Biochemist: The target is a dehydrogenase from Natronococcus: MTVIARFEVIPVRDGSLSDDIAQAIEALDEFDVSYELTATDTVIEADDVDEVFDAVQAAHSTVESDRIVTSLEIDDYQSREQGADDRVESVASVLGREPKRDR

The starting antibody Fv, numbered sequentially along each chain, is: VH: QVQLVQSGAEVKKPGSSVKVSCKASGGIFSNYVISWVRQAPGQGLEWMGGIMVALGVANYAQKFQGRVTITADESTSTAYMELSSLRSEDTAVYYCARNDILVLPLDHALDVWGQGTLVTVSS VL: AIRMTQSPSSVSASVGDRVTITCRASQGIIDKLAWYQQKPGRAPKLLISTASLLQSGVPSRFSGGGSGRGFTLTISSLQLEDFATYYCQQTYSLPWTFGQGTKVEIK

Here is the predicted structure of the unmutated complex.
């Protein structure tokens, strides 16, 4: 079963957020998820929805800020039967292009 | 006041390239996502691509893939769009527009637009 | 890419009329839809984000609705300054896509 998610983590503070956002994205590397950065959010693919929650929680927790806003959208289509090619096509539909298979 | 100010109109020959600038002021440029949207005469709006300035990540519409490059220079708070191999069909007004990742809710809507840059491609 | 289809392509109306413009997405986009107004020779102006969230400074006669695939922009009592072209845009997944536009003209 494949879960597709999109997330952003935003530290609400003055100044540039670049370093905080980069560190939060790097936290995903510790989890058994595939992900791709986009100009607007990060797309995650995992076999288990628990892995998505754990990865996003870790990313959120990396940020040290007085206020943090994290948005997470999960597409968990549990009743649908999918082959490997169907899963790849589903990620491509969300991204609007072919997903990166080695991430 | 957040503003986006674009470079001036350009006249180009087919086969050449154009690079349009978009200078931001009144906010924190590194927190922007800058999009480029064009509009041919009498036509609708067409998204070309965009860049998340914080991470330097760009995405492009498939139609422009391979001909467009979008970059950002944080030291000058300026985004750039370069379109190569110009054709007469590329004659349009080119807009830059932004969303600020701090503007909640996170909906990516383009709330500030540049004034537009007319690019004319003629032989 | 997600196709956005507006209807009608144009509408002729009088000051005071109620105008409704529809926008349909080729797939579900939840509420990730924005509406823009554009006058000739000007950049587009954001009116509504997240399908129904009216932007600051936009008159309350403008309202948005819908979710999933079908969305509407309503002008409850058309004013002289509202004669313009209106675009919807999905903000659900890249690439961003716009509807083809709806021109609101004086009758």
């Amino acid at each position: 079963m494949t879960v597709i998610a999109r997330f952003e983590v935003i530290p609400v503070r003055d100044g540039s957020l670049s370093d905080d956002i980069a560190q939060a994205i790097e936290a995903l590397d510790e989890f058994d998820v595939s992900y791709e950065l986009t100009a607007t959010d990060t797309v995650i693919e995992a076999d288990d929805v628990d892995e998505v929650f754990d990865a996003v929680q870790a990313a959120h927790s990396t940020v040290e800020s007085d206020r943090i806003v994290t948005s997470l959208e999960i597409d968990d289509y549990q009743s649908r039967e999918q082959g490997a090619d169907d899963r790849v096509e589903s990620v491509a539909s969300v991204l609007g292009r072919e997903p990166k298979r080695d991430r | 006041q957040v503003q986006l100010v674009q470079s001036g109109a350009e006249v180009k020959k087919p086969g050449s390239s154009v690079k349009v600038s978009c200078k931001a002021s009144g906010g924190i440029f590194s927190n922007y996502v800058i999009s480029w949207v064009r509009q041919a005469p009498g036509q609708g709006l067409e998204w070309m691509g965009g860049i998340m300035v914080a991470l330097g990540v760009a995405n492009y519409a498939q139609k422009f893939q391979g001909r467009v490059t979008i970059t950002a220079d944080e030291s000058t708070s300026t985004a750039y769009m370069e379109l190569s191999s110009l054709r007469s069909e590329d004659t349009a007004v080119y807009y830059c527009a932004r969303n600020d990742i701090l503007v909640l809710p996170l909906d990516h809507a383009l709330d500030v637009w540049g004034q537009g840059t007319l690019v004319t491609v003629s032989s | 890419a997600i196709r956005m289809t507006q209807s009608p392509s144009s509408v002729s109306a009088s000051v005071g009329d109620r105008v409704t413009i529809t926008c349909r997405a080729s797939q579900g986009i939840i509420d990730k839809l924005a509406w823009y107004q554009q006058k000739p020779g000007r950049a587009p102006k954001l009116l509504i984000s997240t399908a129904s969230l009216l932007q600051s400074g936009v008159p309350s006669r403008f309202s948005g609705g819908g979710s999933g695939r079908g969305f509407t922009l309503t002008i409850s009592s058309l004013q002289l300054e509202d004669f313009a072209t209106y675009y919807c845009q999905q903000t659900y997944s890249l690439p961003w896509t716009f509807g083809q536009g709806t021109k609101v003209e004086i009758k």

Structural biologist: Every structure and binding effect we discuss is computed, not measured.

Biochemist: What does light K32→R + T91→S do?

Structural biologist: These CDR-L1 and CDR-L3 residues have no steady hold on the target. Predicted affinity rises, making this the working design. The pose shifts, but neither replacement makes a lasting contact, so the gain has no direct explanation.

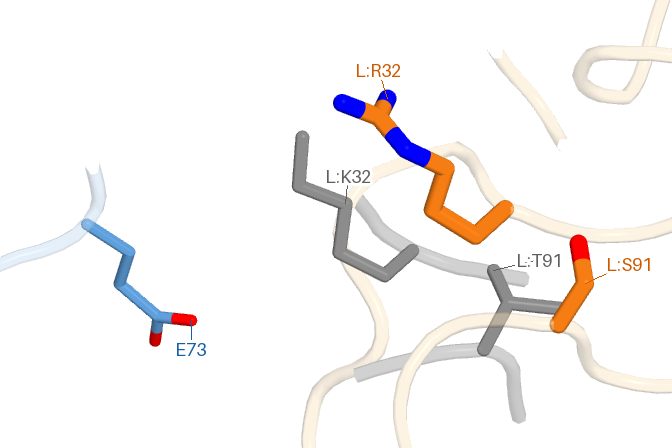
Light K32→R + T91→S near target E73, with old side chains gray, new ones orange and target residues blue. Each close-up shows one of several predicted models, with close polar atoms joined by dashes; the text counts only contacts that most of the models share.

Biochemist: And light S93→D + L94→W?

Structural biologist: In CDR-L3, S93 grazes target R6, and L94 rests against target T40. The predicted effect is negative. The pose moves, D93 finds no partner, and W94 leans on target T38 instead, perhaps a poorer fit.

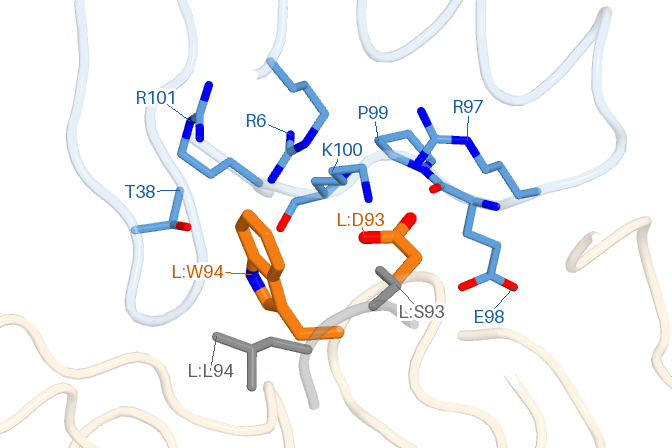
Light S93→D + L94→W with target R6, T38 and R97 through R101.

Biochemist: How about heavy S30→R + L106→W + light S93→G?

Structural biologist: Heavy S30 in CDR-H1 hydrogen-bonds to target S16, heavy L106 in CDR-H3 meets target E8, and light S93 brushes target R6. The variant is predicted to weaken binding greatly. No reliable pose emerges, so crowding by the larger heavy-chain residues is only a guess.

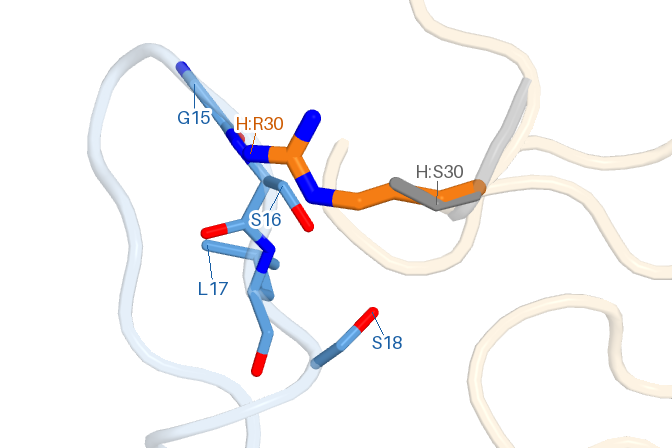
Heavy S30→R, overlaid on the earlier pose, beside target G15 through S18.

Biochemist: What about heavy M52→G + I101→V + H108→K + light Y92→S?

Structural biologist: Heavy M52 in CDR-H2 contacts target I21 and A39. In CDR-H3, I101 meets target I10 and L17, while H108 hydrogen-bonds to target E8 and touches T40. Light Y92's backbone hydrogen-bonds to target R6. The variant comes out ahead in the prediction and becomes the working design.

In a shifted pose, heavy G52 and V101 make only faint contact and light S92 none, but heavy V33 reaches target T40. Heavy K108 forms a salt bridge with target E8. That charge pairing may drive the gain, though no variant isolates it.

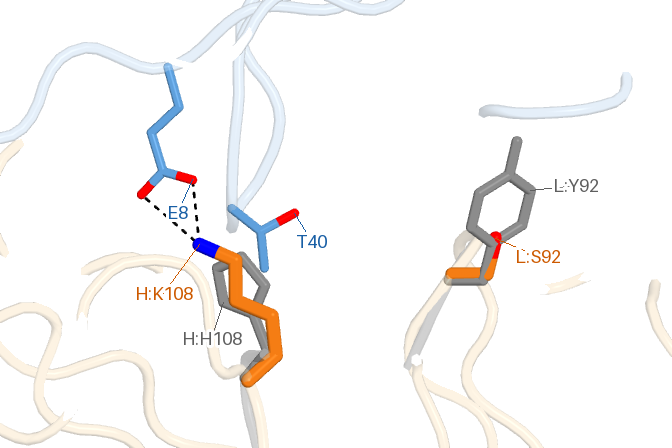
Heavy H108→K + light Y92→S with target E8 and T40, the old binder overlaid on the new pose.

Biochemist: What happens with heavy G52→V + light P95→F?

Structural biologist: Heavy G52 skims target A39, while light P95 in CDR-L3 has no steady contact. Predicted affinity falls sharply, and the pose becomes too uncertain to interpret. Replacing glycine and proline might disturb the loop shapes.

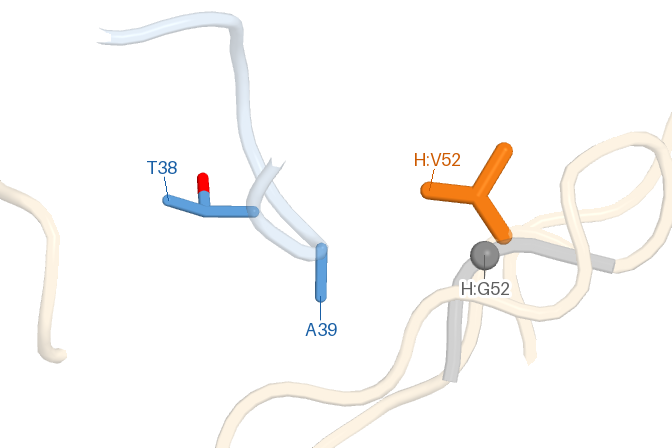
Heavy G52→V beside target T38 and A39.

Biochemist: And heavy I28→D + N31→L, in CDR-H1?

Structural biologist: I28 lies against target G15 and S16, and N31 hydrogen-bonds to the backbone of target G15 and L17. The pair is predicted to be deleterious. The pose shifts, D28 only grazes target R13, and L31 brushes target I10 and L17. Heavy S30 also loses its hydrogen bond. Leucine's side chain cannot bond to backbone, which probably helps loosen this edge.

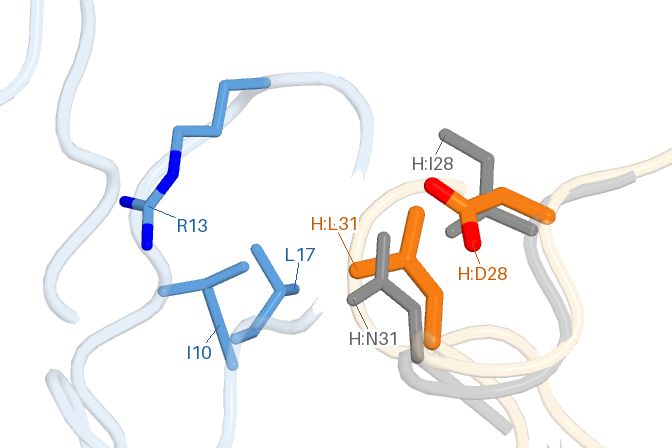
Heavy I28→D + N31→L with target I10, R13 and L17, the old binder overlaid on the new pose.

Biochemist: How does heavy A58→G + L102→G + light L94→E fare?

Structural biologist: Heavy A58 in CDR-H2 has no steady partner, heavy L102 in CDR-H3 covers target L17, and light L94 skims target T38 through T40 and V94. The predicted effect is strongly negative. Heavy G58 stays unengaged, light E94 remains peripheral, and heavy G102 hardly reaches target L17. Losing that hydrophobic cover may contribute.

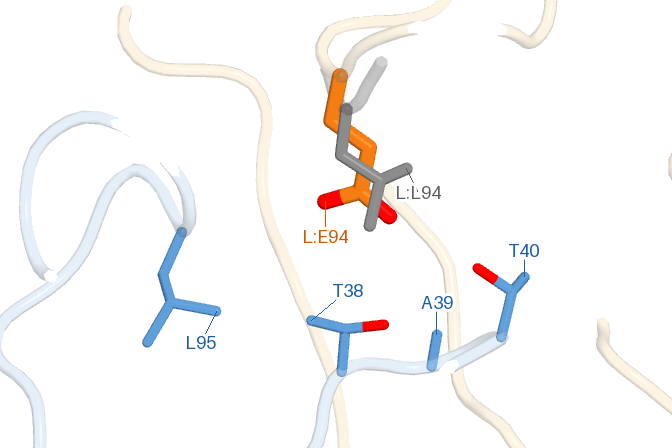
Light L94→E with target T38, A39, T40 and L95.

Biochemist: What of heavy G52→N + A54→V + V101→L + L104→G?

Structural biologist: In CDR-H2, G52 skims target A39 and A54 touches target S18. In CDR-H3, V101 brushes target E8, I10 and L17, while L104 has no steady contact. This variant comes out behind in the prediction.

N52 hydrogen-bonds to target A39's backbone, V54 keeps its contact, L101 meets target I10, and G104 stays free. However, heavy V33 loses target T40 and heavy L55 loses target A22, so the added bulk may displace neighboring contacts.

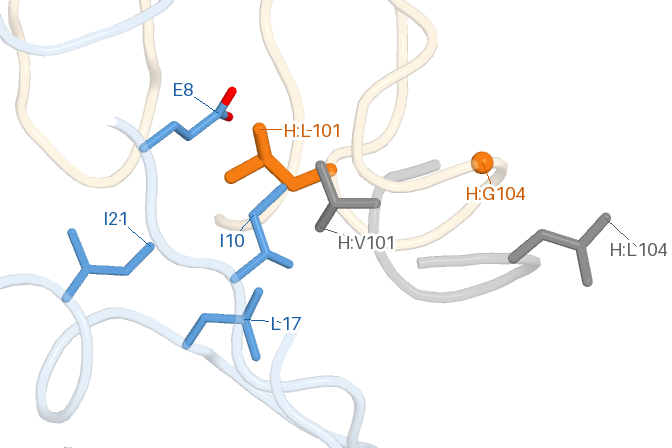
Heavy V101→L + L104→G with target E8, I10, L17 and I21.

Biochemist: And heavy V101→I + V103→E + light I30→T?

Structural biologist: Heavy V101 has only those faint contacts, and neither heavy V103 in CDR-H3 nor light I30 in CDR-L1 engages the target. The combination is predicted to strengthen binding and becomes the working design. The restored isoleucine settles against target L17, plausibly improving hydrophobic packing. The two new polar residues make no steady contact, but could contribute indirectly.

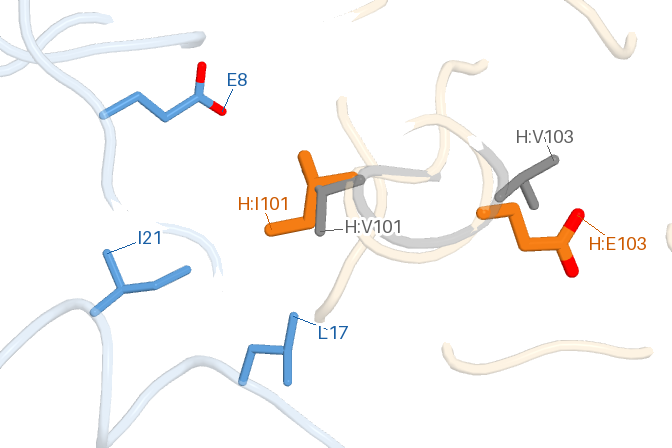
Heavy V101→I + V103→E with target E8, L17 and I21.

Biochemist: What if heavy I28→D + N31→L comes with heavy V57→M?

Structural biologist: I28 and N31 still hold the target's G15 to L17 stretch, and V57 in CDR-H2 lies against target L37 and T38. Predicted affinity falls. M57 keeps both contacts, but the pose shifts and the hydrogen bonds from heavy 30 and 31 disappear again, implicating the CDR-H1 pair.

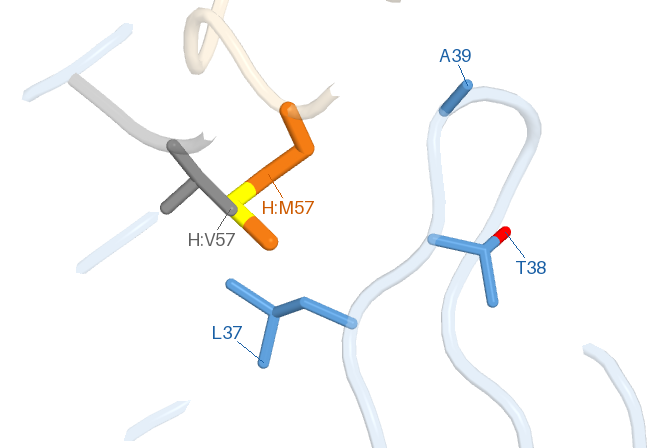
Heavy V57→M with target L37, T38 and A39.

Biochemist: How about heavy N31→D + N59→D?

Structural biologist: N31 bonds to the backbone of target G15 and L17, while N59 in CDR-H2 bonds to target A39's backbone and touches T38. The variant is predicted to be severely deleterious. D59 keeps those contacts and adds a salt bridge to target R97. D31, however, loses its hydrogen bonds, and heavy I28 and S30 let go too. Aspartate lacks asparagine's donor group, which likely matters at heavy 31.

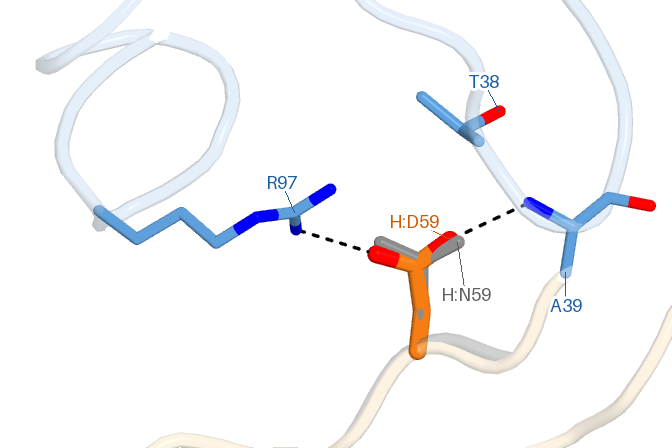
Heavy N59→D with target T38, A39 and R97, the old binder overlaid on the new pose.

Biochemist: And heavy V57→S + L102→D?

Structural biologist: V57 contacts target L37 and T38, and L102 spans target V12 and L17. The predicted effect is negative. S57 retains both partners, while D102 keeps only L17. Short polar side chains probably suit these nonpolar neighbors poorly.

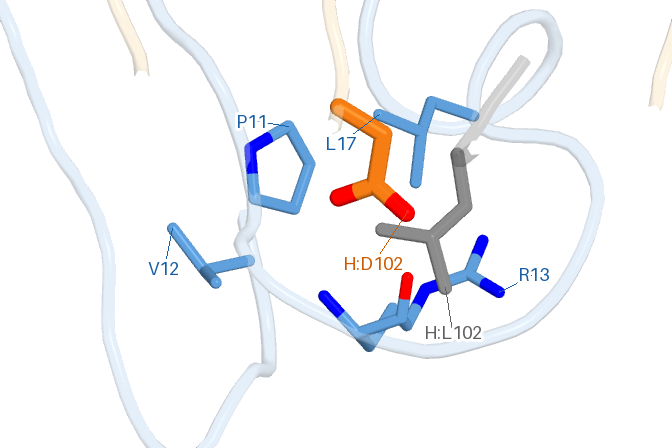
Heavy L102→D with target P11, V12, R13 and L17.

Biochemist: What about heavy V57→I + L102→R + light S93→A + L94→Y?

Structural biologist: The heavy residues start with those same contacts. Light S93 grazes target R6, and light L94 skims target R6 and T38 through T40. The set is predicted to be neutral, so the working design stays.

Heavy I57 keeps its partners, and heavy R102 keeps only target L17, perhaps covering it with its long aliphatic stem. Light A93 brushes target S93 and V94. Light Y94 meets target T38 and L95 and hydrogen-bonds to target T40 and G96. Gains and losses may cancel.

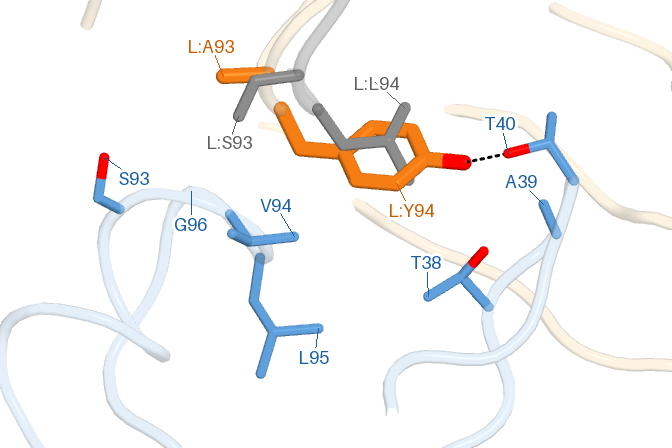
Light S93→A + L94→Y with target T38 through T40 and S93 through G96, the old binder overlaid on the new pose.

Biochemist: What does heavy S30→H + I51→L + light L94→H + W96→K do?

Structural biologist: Heavy S30 bonds to target S16, and heavy I51 in CDR-H2 grazes target A39. Light L94 has its glancing contacts, and light W96 in CDR-L3 rests against target T40. The variant comes out far behind in the prediction.

Heavy H30 hydrogen-bonds to target L17 and S18, light H94 bonds to target T38 and T40, and heavy L51 changes little. But light K96 scarcely reaches target T40, and heavy I28 and N31 lose target G15. Those losses may outweigh the new bonds.

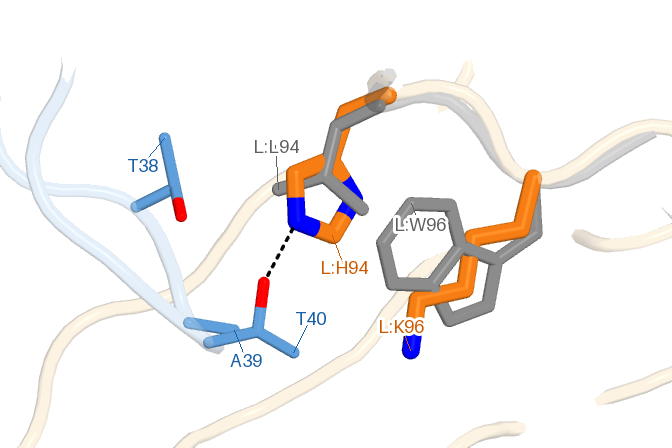
Light L94→H + W96→K with target T38, A39 and T40, the old binder overlaid on the new pose.

Biochemist: And heavy N59→Y + L106→H + K108→Q?

Structural biologist: N59 bonds to target A39's backbone, L106 spans target E8, I10, V69 and S71, and K108 pairs with target E8. Predicted affinity falls steeply. Y59 touches target L95 instead, H106 keeps only target I10, and uncharged Q108 loses the salt bridge. Any of these losses could contribute.

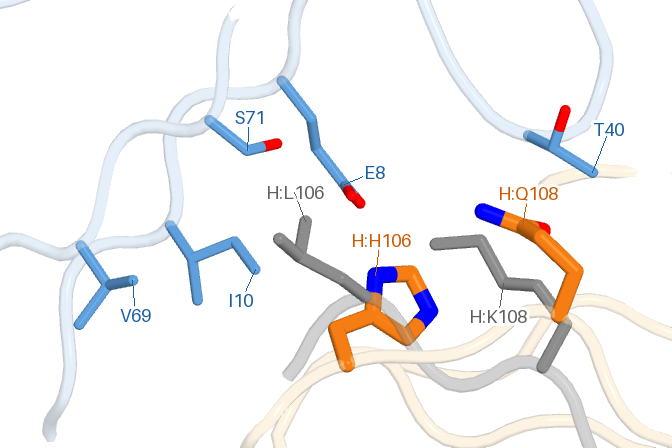
Heavy L106→H + K108→Q with target E8, I10, T40, V69 and S71.

Biochemist: Which design is best overall?

Structural biologist: The working design, carrying heavy M52→G + V103→E + H108→K and light I30→T + K32→R + T91→S + Y92→S. It comes out far ahead of the start in the prediction, with a confidently modelled interface: VH: QVQLVQSGAEVKKPGSSVKVSCKASGGIFSNYVISWVRQAPGQGLEWMGGIGVALGVANYAQKFQGRVTITADESTSTAYMELSSLRSEDTAVYYCARNDILELPLDKALDVWGQGTLVTVSS VL: AIRMTQSPSSVSASVGDRVTITCRASQGITDRLAWYQQKPGRAPKLLISTASLLQSGVPSRFSGGGSGRGFTLTISSLQLEDFATYYCQQSSSLPWTFGQGTKVEIK

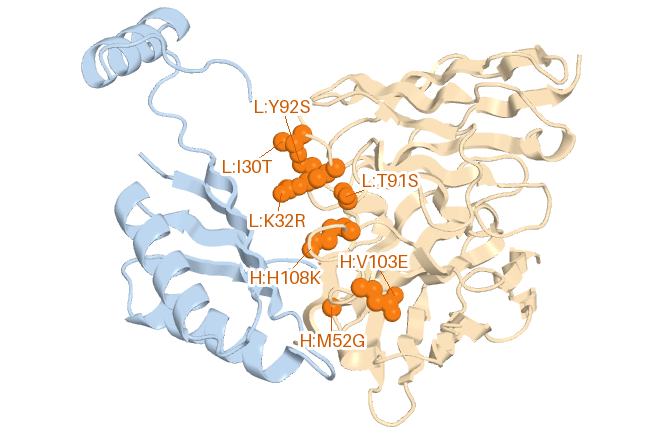
The final complex, with the target pale blue, the binder pale orange and changed side chains as orange spheres.

Biochemist: So what does this target want?

Structural biologist: The predictions favor a mostly heavy-chain interface. Heavy I28, a small S30 and the hydrogen-bond donor N31 hold target G15 through L17. Nonpolar heavy I101 and L102 cover target L17, L55 and V57 meet target L37, and L106 lies across the strands at target I10 and V69. Heavy N59 bonds to target A39's backbone, positively charged heavy K108 pairs with target E8, and aromatic light W96 rests on target T40.

They disfavor variants that replace heavy N31, enlarge heavy S30 or L106, or put glycine or aspartate at heavy 102, although every mutation comes with others. New hydrogen bonds or salt bridges do not appear to compensate for losing these anchors.